# Fitting a minibinder to an aromatic patch edged with acids

Exposed aromatic rings offer a binder something to bury, but nearby charges make a purely greasy partner a poor match. This site, on the ferredoxin subunit of ethylbenzene dioxygenase from Gammaproteobacteria, presents tryptophan and phenylalanine rings among histidines and acidic side chains. The structures and binding effects described here all come from computation, and none from experiment.

Target sequence: MTTRVLLCQRDELTPGSLKKVPNAEVGDICVYNLEGQYYATADLCTHATASLAEGDLEDGLITCPVHWGQFDVRTGEAVTFPCEKHLRTYQIIVTDKEVFADVAKEAEEALAADLA

Starting binder, 88 residues: SEFPTVEEFIELFKSEAKKLAKKKGVPESKVDDIIEEAKKEFYEAKKEIDKAFEKKGKGGSKAYRKAMRRANIKIGTKYYKKIKKALQ

The binder meets the site with its N-terminal loop and helices 1 and 3. Each round tests substitutions on the working design, the best so far.

## Round 1

How does the binder fare with E2H+G76D?

Result: It ranks lower and has no reliable pose. Binder Glu2, in the loop, only grazes target Trp68, as Gly76 in helix 3 does target Phe81. Aspartate may put an unwelcome charge beside that ring, though the two effects cannot be separated.

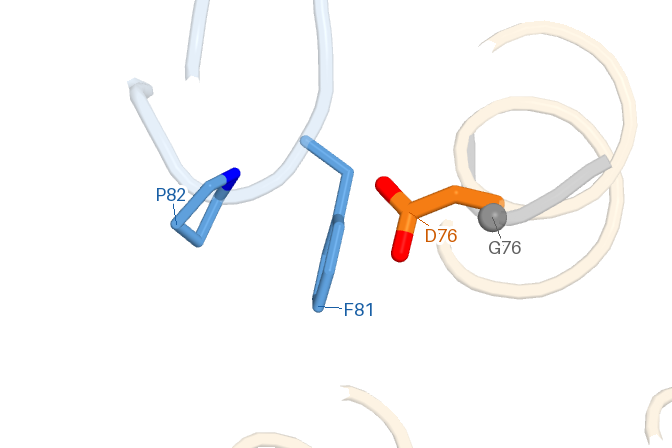
G76D near target Phe81 and Pro82, overlaid on the earlier pose, with old side chains gray, new ones orange and target residues blue throughout the close-ups. The close-ups each come from a single predicted structure, whose polar contacts are dashed; a bond that most other predictions lack is treated as absent in the text.

## Round 2

What follows from L12H+F13E+K66Y+I73S?

Result: Binding is predicted to weaken, and the pose becomes uncertain. In the working design, Leu12 and Phe13 of helix 1 cover target Phe81, with Leu12 also reaching His67 and Trp68. On helix 3, Ile73 rests against target Gln70 and Thr80, and Lys66 pairs with target Glu58. Replacing hydrophobic side chains with polar ones while removing that positive charge probably costs too much.

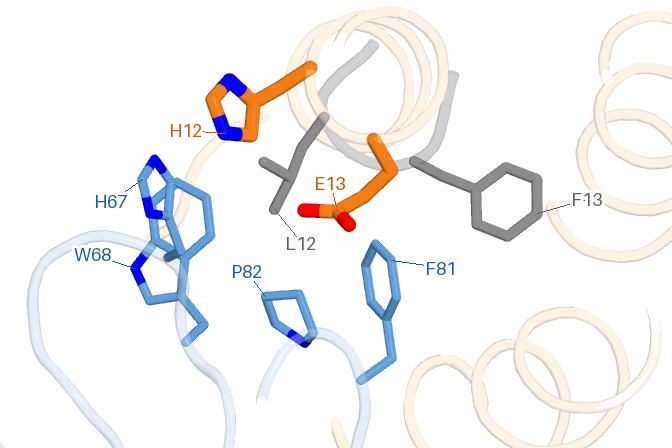
L12H+F13E overlaid on the earlier pose, beside target His67, Trp68, Phe81 and Pro82.

## Round 3

What is the effect of F9L+F13I+K66F+T77I?

Result: The set is computed to be unfavorable, leaving no dependable placement. Binder Phe9, which lies against target Trp68 and Phe81, and neighboring Phe13 both become smaller. Phenylalanine cannot make Lys66's salt bridge, and isoleucine lacks the hydroxyl suited to Thr77's hydrogen bond with the target Phe81 backbone. Greasiness alone seems insufficient.

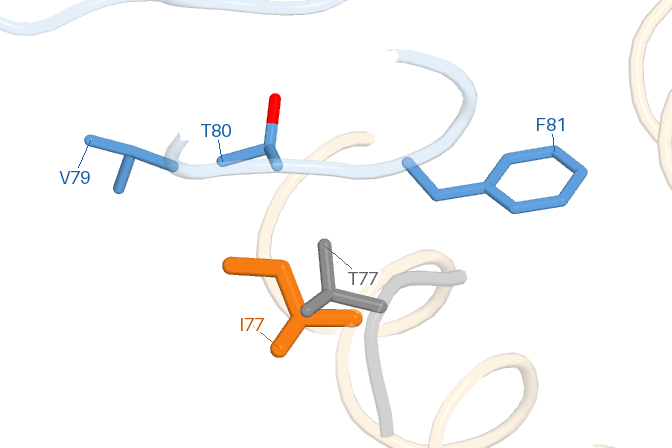
T77I with target Val79, Thr80 and Phe81.

## Round 4

Where does F3L+L12N+E16L+K84H rank?

Result: Lower, with the binding geometry unresolved. Binder Glu16 in helix 1 hydrogen-bonds to target His47 and lies along Phe81 and Pro82; leucine cannot supply that bond. Shrinking binder Phe3 and making Leu12 polar may also uncover target Trp68. Binder Lys84, in helix 3, has little contact with target Glu84 to lose.

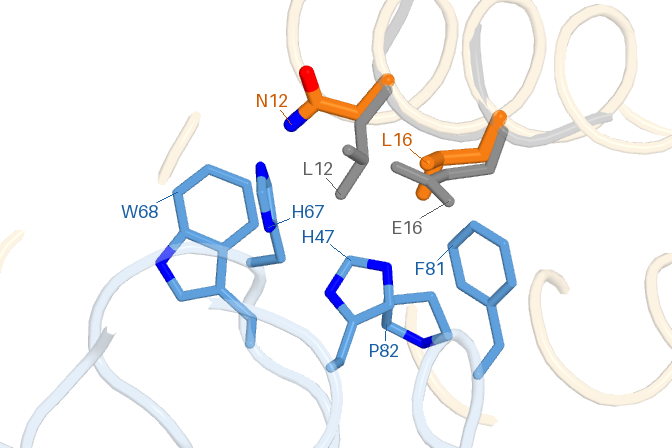
E16L+L12N overlaid on the earlier pose, near target His47, His67, Trp68, Phe81 and Pro82.

## Round 5

How does F9R+E16G+I73E+T77N affect the binder?

Result: By the model, it is less likely to bind, and no convincing pose emerges. Charges replace the hydrophobic Phe9 and Ile73, glycine removes the side chain that reaches target His47, and asparagine reshapes the contact with the target backbone. Any of these could contribute.

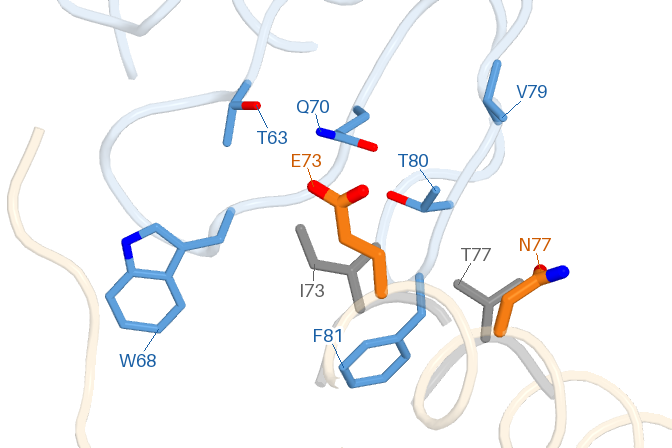
I73E+T77N overlaid on the earlier pose, with target Thr63, Trp68, Gln70, Val79, Thr80 and Phe81.

## Round 6

What happens with L12F+E16V+K84F?

Result: These substitutions are predicted to impair binding, and the binder cannot be placed reliably. Binder position 12 gains bulk beside the target's rings, while position 84 loses its charge near target Glu84. Valine cannot hydrogen-bond to target His47 and suits a helix less well than glutamate. No single substitution can be blamed.

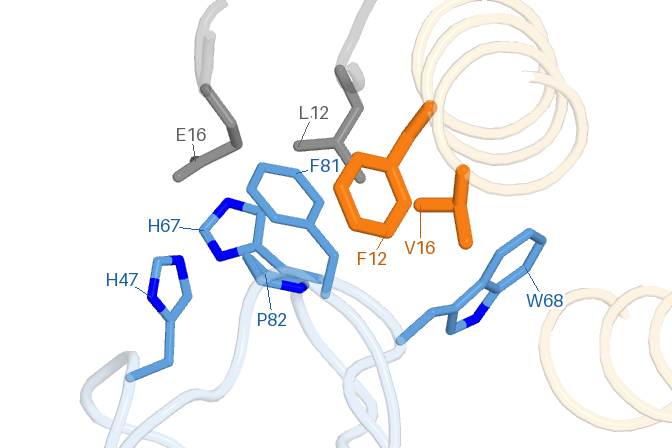
L12F+E16V beside target His47, His67, Trp68, Phe81 and Pro82.

## Round 7

How does R69Y+K84R compare with the working design?

Result: It ranks lower, without a trustworthy pose. Binder Arg69 in helix 3 forms a salt bridge with target Asp56, which tyrosine cannot reproduce. Since K84R preserves charge at a marginal contact, the missing bridge is the likelier cause.

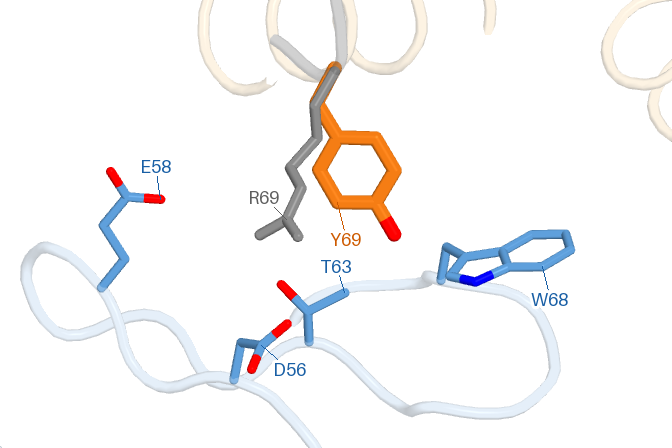
R69Y overlaid on the earlier pose, near target Asp56, Glu58, Thr63 and Trp68.

## Round 8

What does E2A+G76A+Y80W do?

Result: The variant is predicted to bind more tightly and becomes the working design. Binder Ala76 presses against target Phe81, which glycine only brushed. Trp80, also in helix 3, keeps tyrosine's contact with that ring and adds a hydrogen bond to target Glu84, as an indole NH can. Binder Ala2 makes a backbone hydrogen bond to target Trp68.

Elsewhere, binder Lys84 gains a salt bridge to target Glu84, and Arg69 settles against target Asp56. The gain belongs to the whole set.

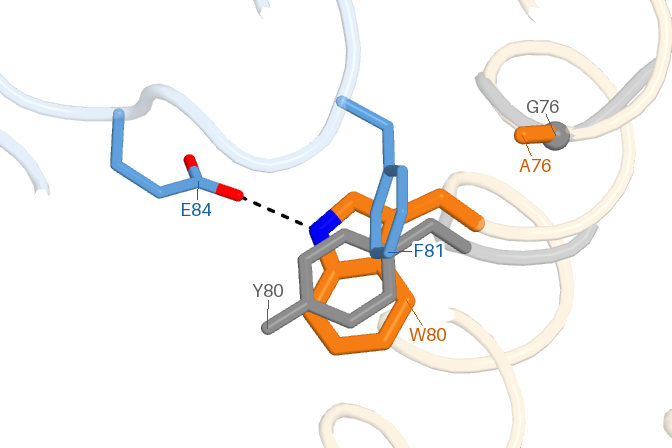
Y80W+G76A with target Phe81 and Glu84.

## Round 9

What comes of A2L+W80K?

Result: The pair is computed to be unfavorable. Binder Lys80 still touches target Phe81 and forms a salt bridge with Glu84. Leu2 moves against target Gly55 and Pro65, while binder Ser1 takes over the backbone bond to Trp68.

However, binder Arg70 loses its bridge to target Glu58, Thr77 its backbone bond, and Arg69 its packing against target Asp56. The new contacts apparently do not repay this loosening along helix 3.

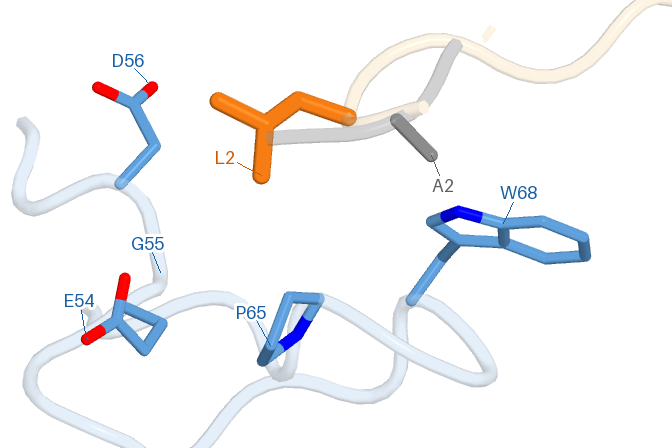
A2L with target Glu54, Gly55, Asp56, Pro65 and Trp68.

## Round 10

How does the design respond to F9W+E16D?

Result: It ranks far lower, and its pose is in doubt. Aspartate keeps binder Glu16's charge but is one carbon shorter, so it may fall short of target His47. Tryptophan could also crowd target Trp68, where binder Phe9 fits. Similar chemistry need not mean similar geometry.

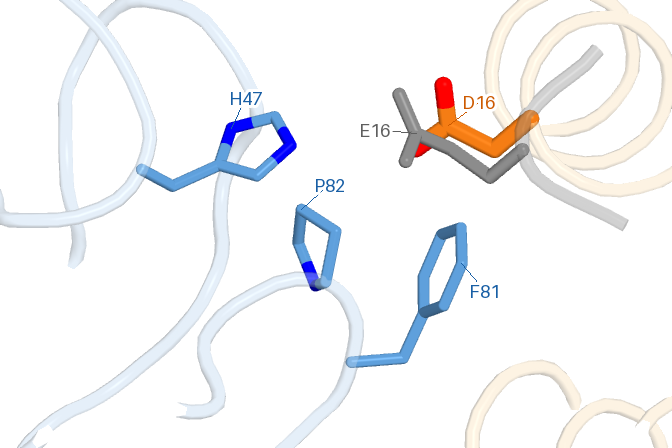
E16D near target His47, Phe81 and Pro82.

## Round 11

What is predicted for P4T+E16I+W80V?

Result: Much weaker binding, with no settled pose. Binder Pro4 touches target Trp68 and may stiffen the loop. Isoleucine and valine cannot make the hydrogen bonds from binder Glu16 to target His47 and from binder Trp80 to target Glu84. Valine also offers target Phe81 far less surface.

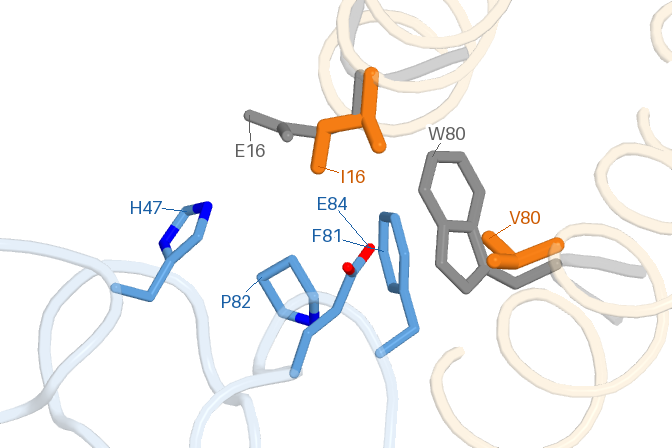
E16I+W80V with target His47, Phe81, Pro82 and Glu84.

## Round 12

What does F13Y+E16S mean for the interface?

Result: The model makes binding far less likely and gives no firm placement. Serine can hydrogen-bond, but probably lacks binder Glu16's reach toward target His47. Tyrosine adds a hydroxyl where binder Phe13 meets target Phe81, perhaps without a partner for it.

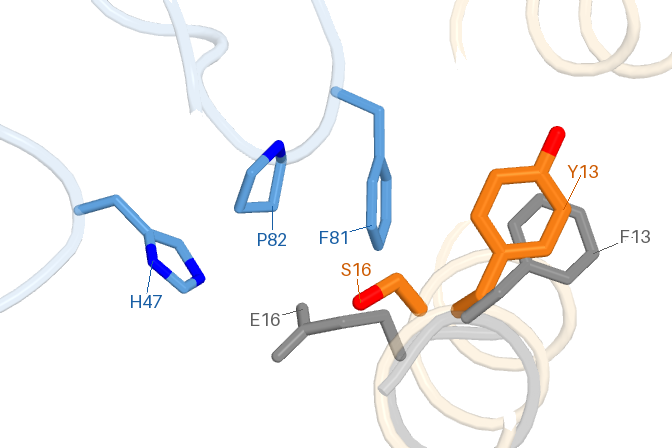
E16S+F13Y beside target His47, Phe81 and Pro82.

## Round 13

Where does E11N+L12F+N72L+Y79H leave the binder?

Result: It ranks far higher, and this set is carried forward. Binder Phe12 keeps leucine's contacts with target His67 and Phe81, leaves Trp68, and reaches His47 and Pro82. Leu72 in helix 3 meets target Trp68, where asparagine made no lasting contact. Binder Arg69 and Ile73 join it and Phe3 gains target His67, although Pro4 leaves Trp68 and Arg69 loses its packing on Asp56.

Binder positions 11 and 79 have no persistent target contact before or after, so fuller burial of the rings is the likeliest explanation. L12F also appeared in round 6, with different companions and without Glu16: a substitution cannot be judged from its group alone.

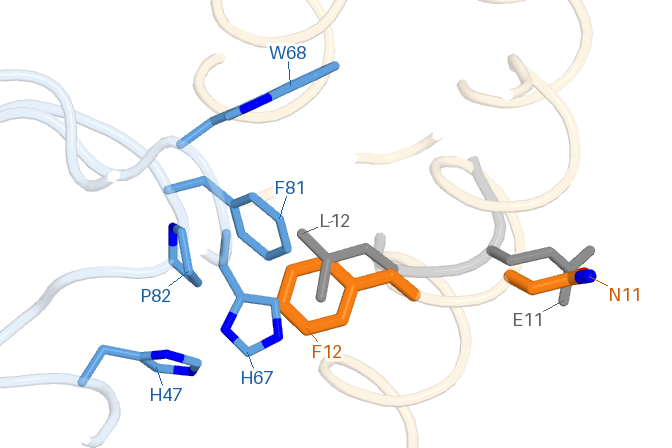
L12F+E11N with target His47, His67, Trp68, Phe81 and Pro82.

## Round 14

How does F9Y+A86L perform?

Result: The pair is predicted to improve binding and joins the working design. Binder Tyr9 stays against target Trp68 but drops phenylalanine's contact with Phe81, and binder Arg69 loses contact with target Thr63. Neither alanine nor leucine at position 86, in helix 3, engages the target steadily. The contacts do not explain this gain.

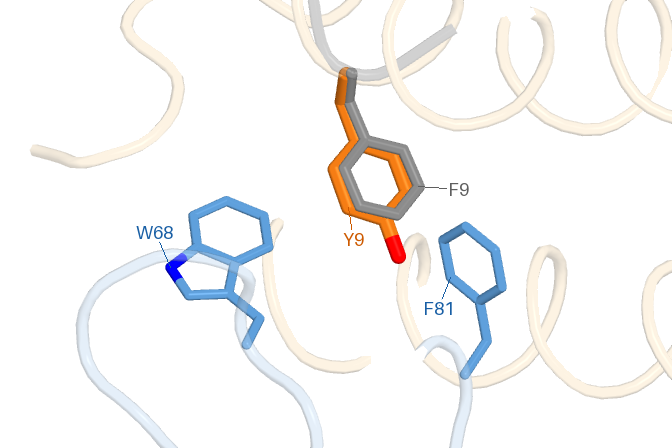
F9Y with target Trp68 and Phe81.

## Round 15

What changes with F3V+E16M+K66Y+T77Y?

Result: Predicted binding is much weaker. Binder Met16 retains contact with target Phe81 but loses the bond to His47. Tyr66 gives up the bridge to target Glu58, and Tyr77 touches target Thr80 without bonding to the Phe81 backbone. In the loop, Val3 keeps target Trp68 but loses His67, Ala2 leaves Val66, and Pro4 returns to Trp68. Much of the packing survives, suggesting that the lost polar contacts matter.

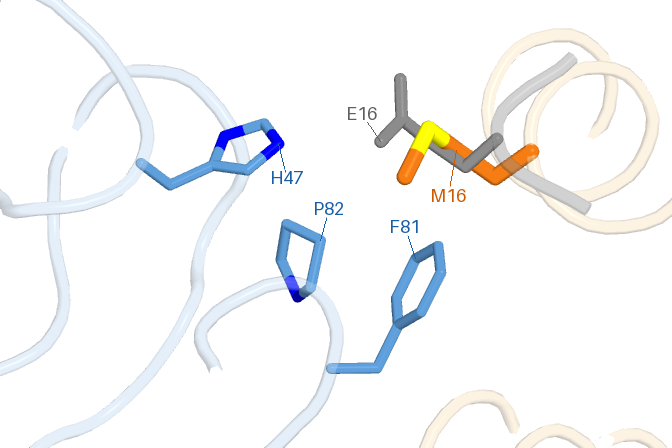
E16M near target His47, Phe81 and Pro82.

## Round 16

What is the outcome of K23E+K66R?

Result: The variant ranks lower. Binder Arg66 preserves the bridge to target Glu58 and adds packing, while position 23 in helix 1 makes no regular contact either way. Binder Pro4 and Phe12 gain target Trp68, and Arg69 shifts its packing from Trp68 to Asp56, but Ala2 and Phe3 lose target Val66 and His67. These exchanges give no clear cause; making the binder more negative may disfavor an acidic partner.

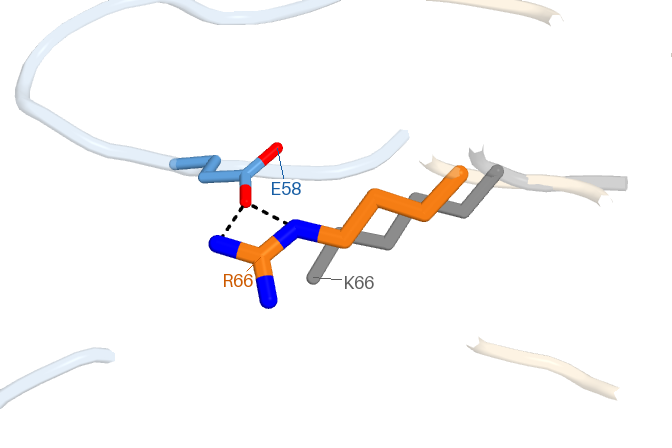
K66R with target Glu58.

## What the predictions favor

The best design comes from round 14. It carries E2A+F9Y+E11N+L12F+N72L+G76A+Y79H+Y80W+A86L, ranks far higher than the start, and has a confidently predicted interface.

Final sequence: SAFPTVEEYINFFKSEAKKLAKKKGVPESKVDDIIEEAKKEFYEAKKEIDKAFEKKGKGGSKAYRKAMRRALIKIATKHWKKIKKLLQ

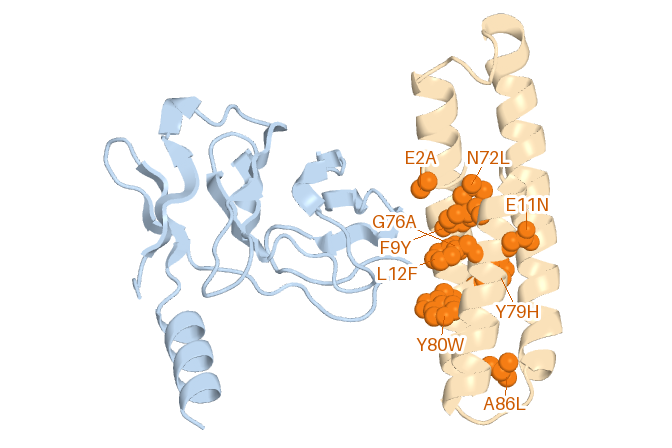
The final complex, with the target pale blue, the binder pale orange and side chains that differ from the start as orange spheres.

The predictions favor close cover for the target's rings. Target Phe81 is surrounded by binder Phe12, Phe13, a small Ala76 and a broad Trp80. Target Trp68 is met by binder Ala2, Phe3, Tyr9 and Ile73, and the move to hydrophobic Leu72 accompanies the largest gain.

Around that core, they favor polar side chains with the right reach: binder Glu16 for target His47, Thr77 for the target Phe81 backbone, and Trp80 and Lys84 for target Glu84. Positive charges at binder Lys66, Arg69 and Arg70 complement target Asp56 and Glu58.

The changes to avoid, by these predictions, are putting charges into the hydrophobic core, trading salt bridges for aromatic rings, and replacing binder Glu16. Every variant lacking that glutamate ranks lower, although each carries other substitutions too.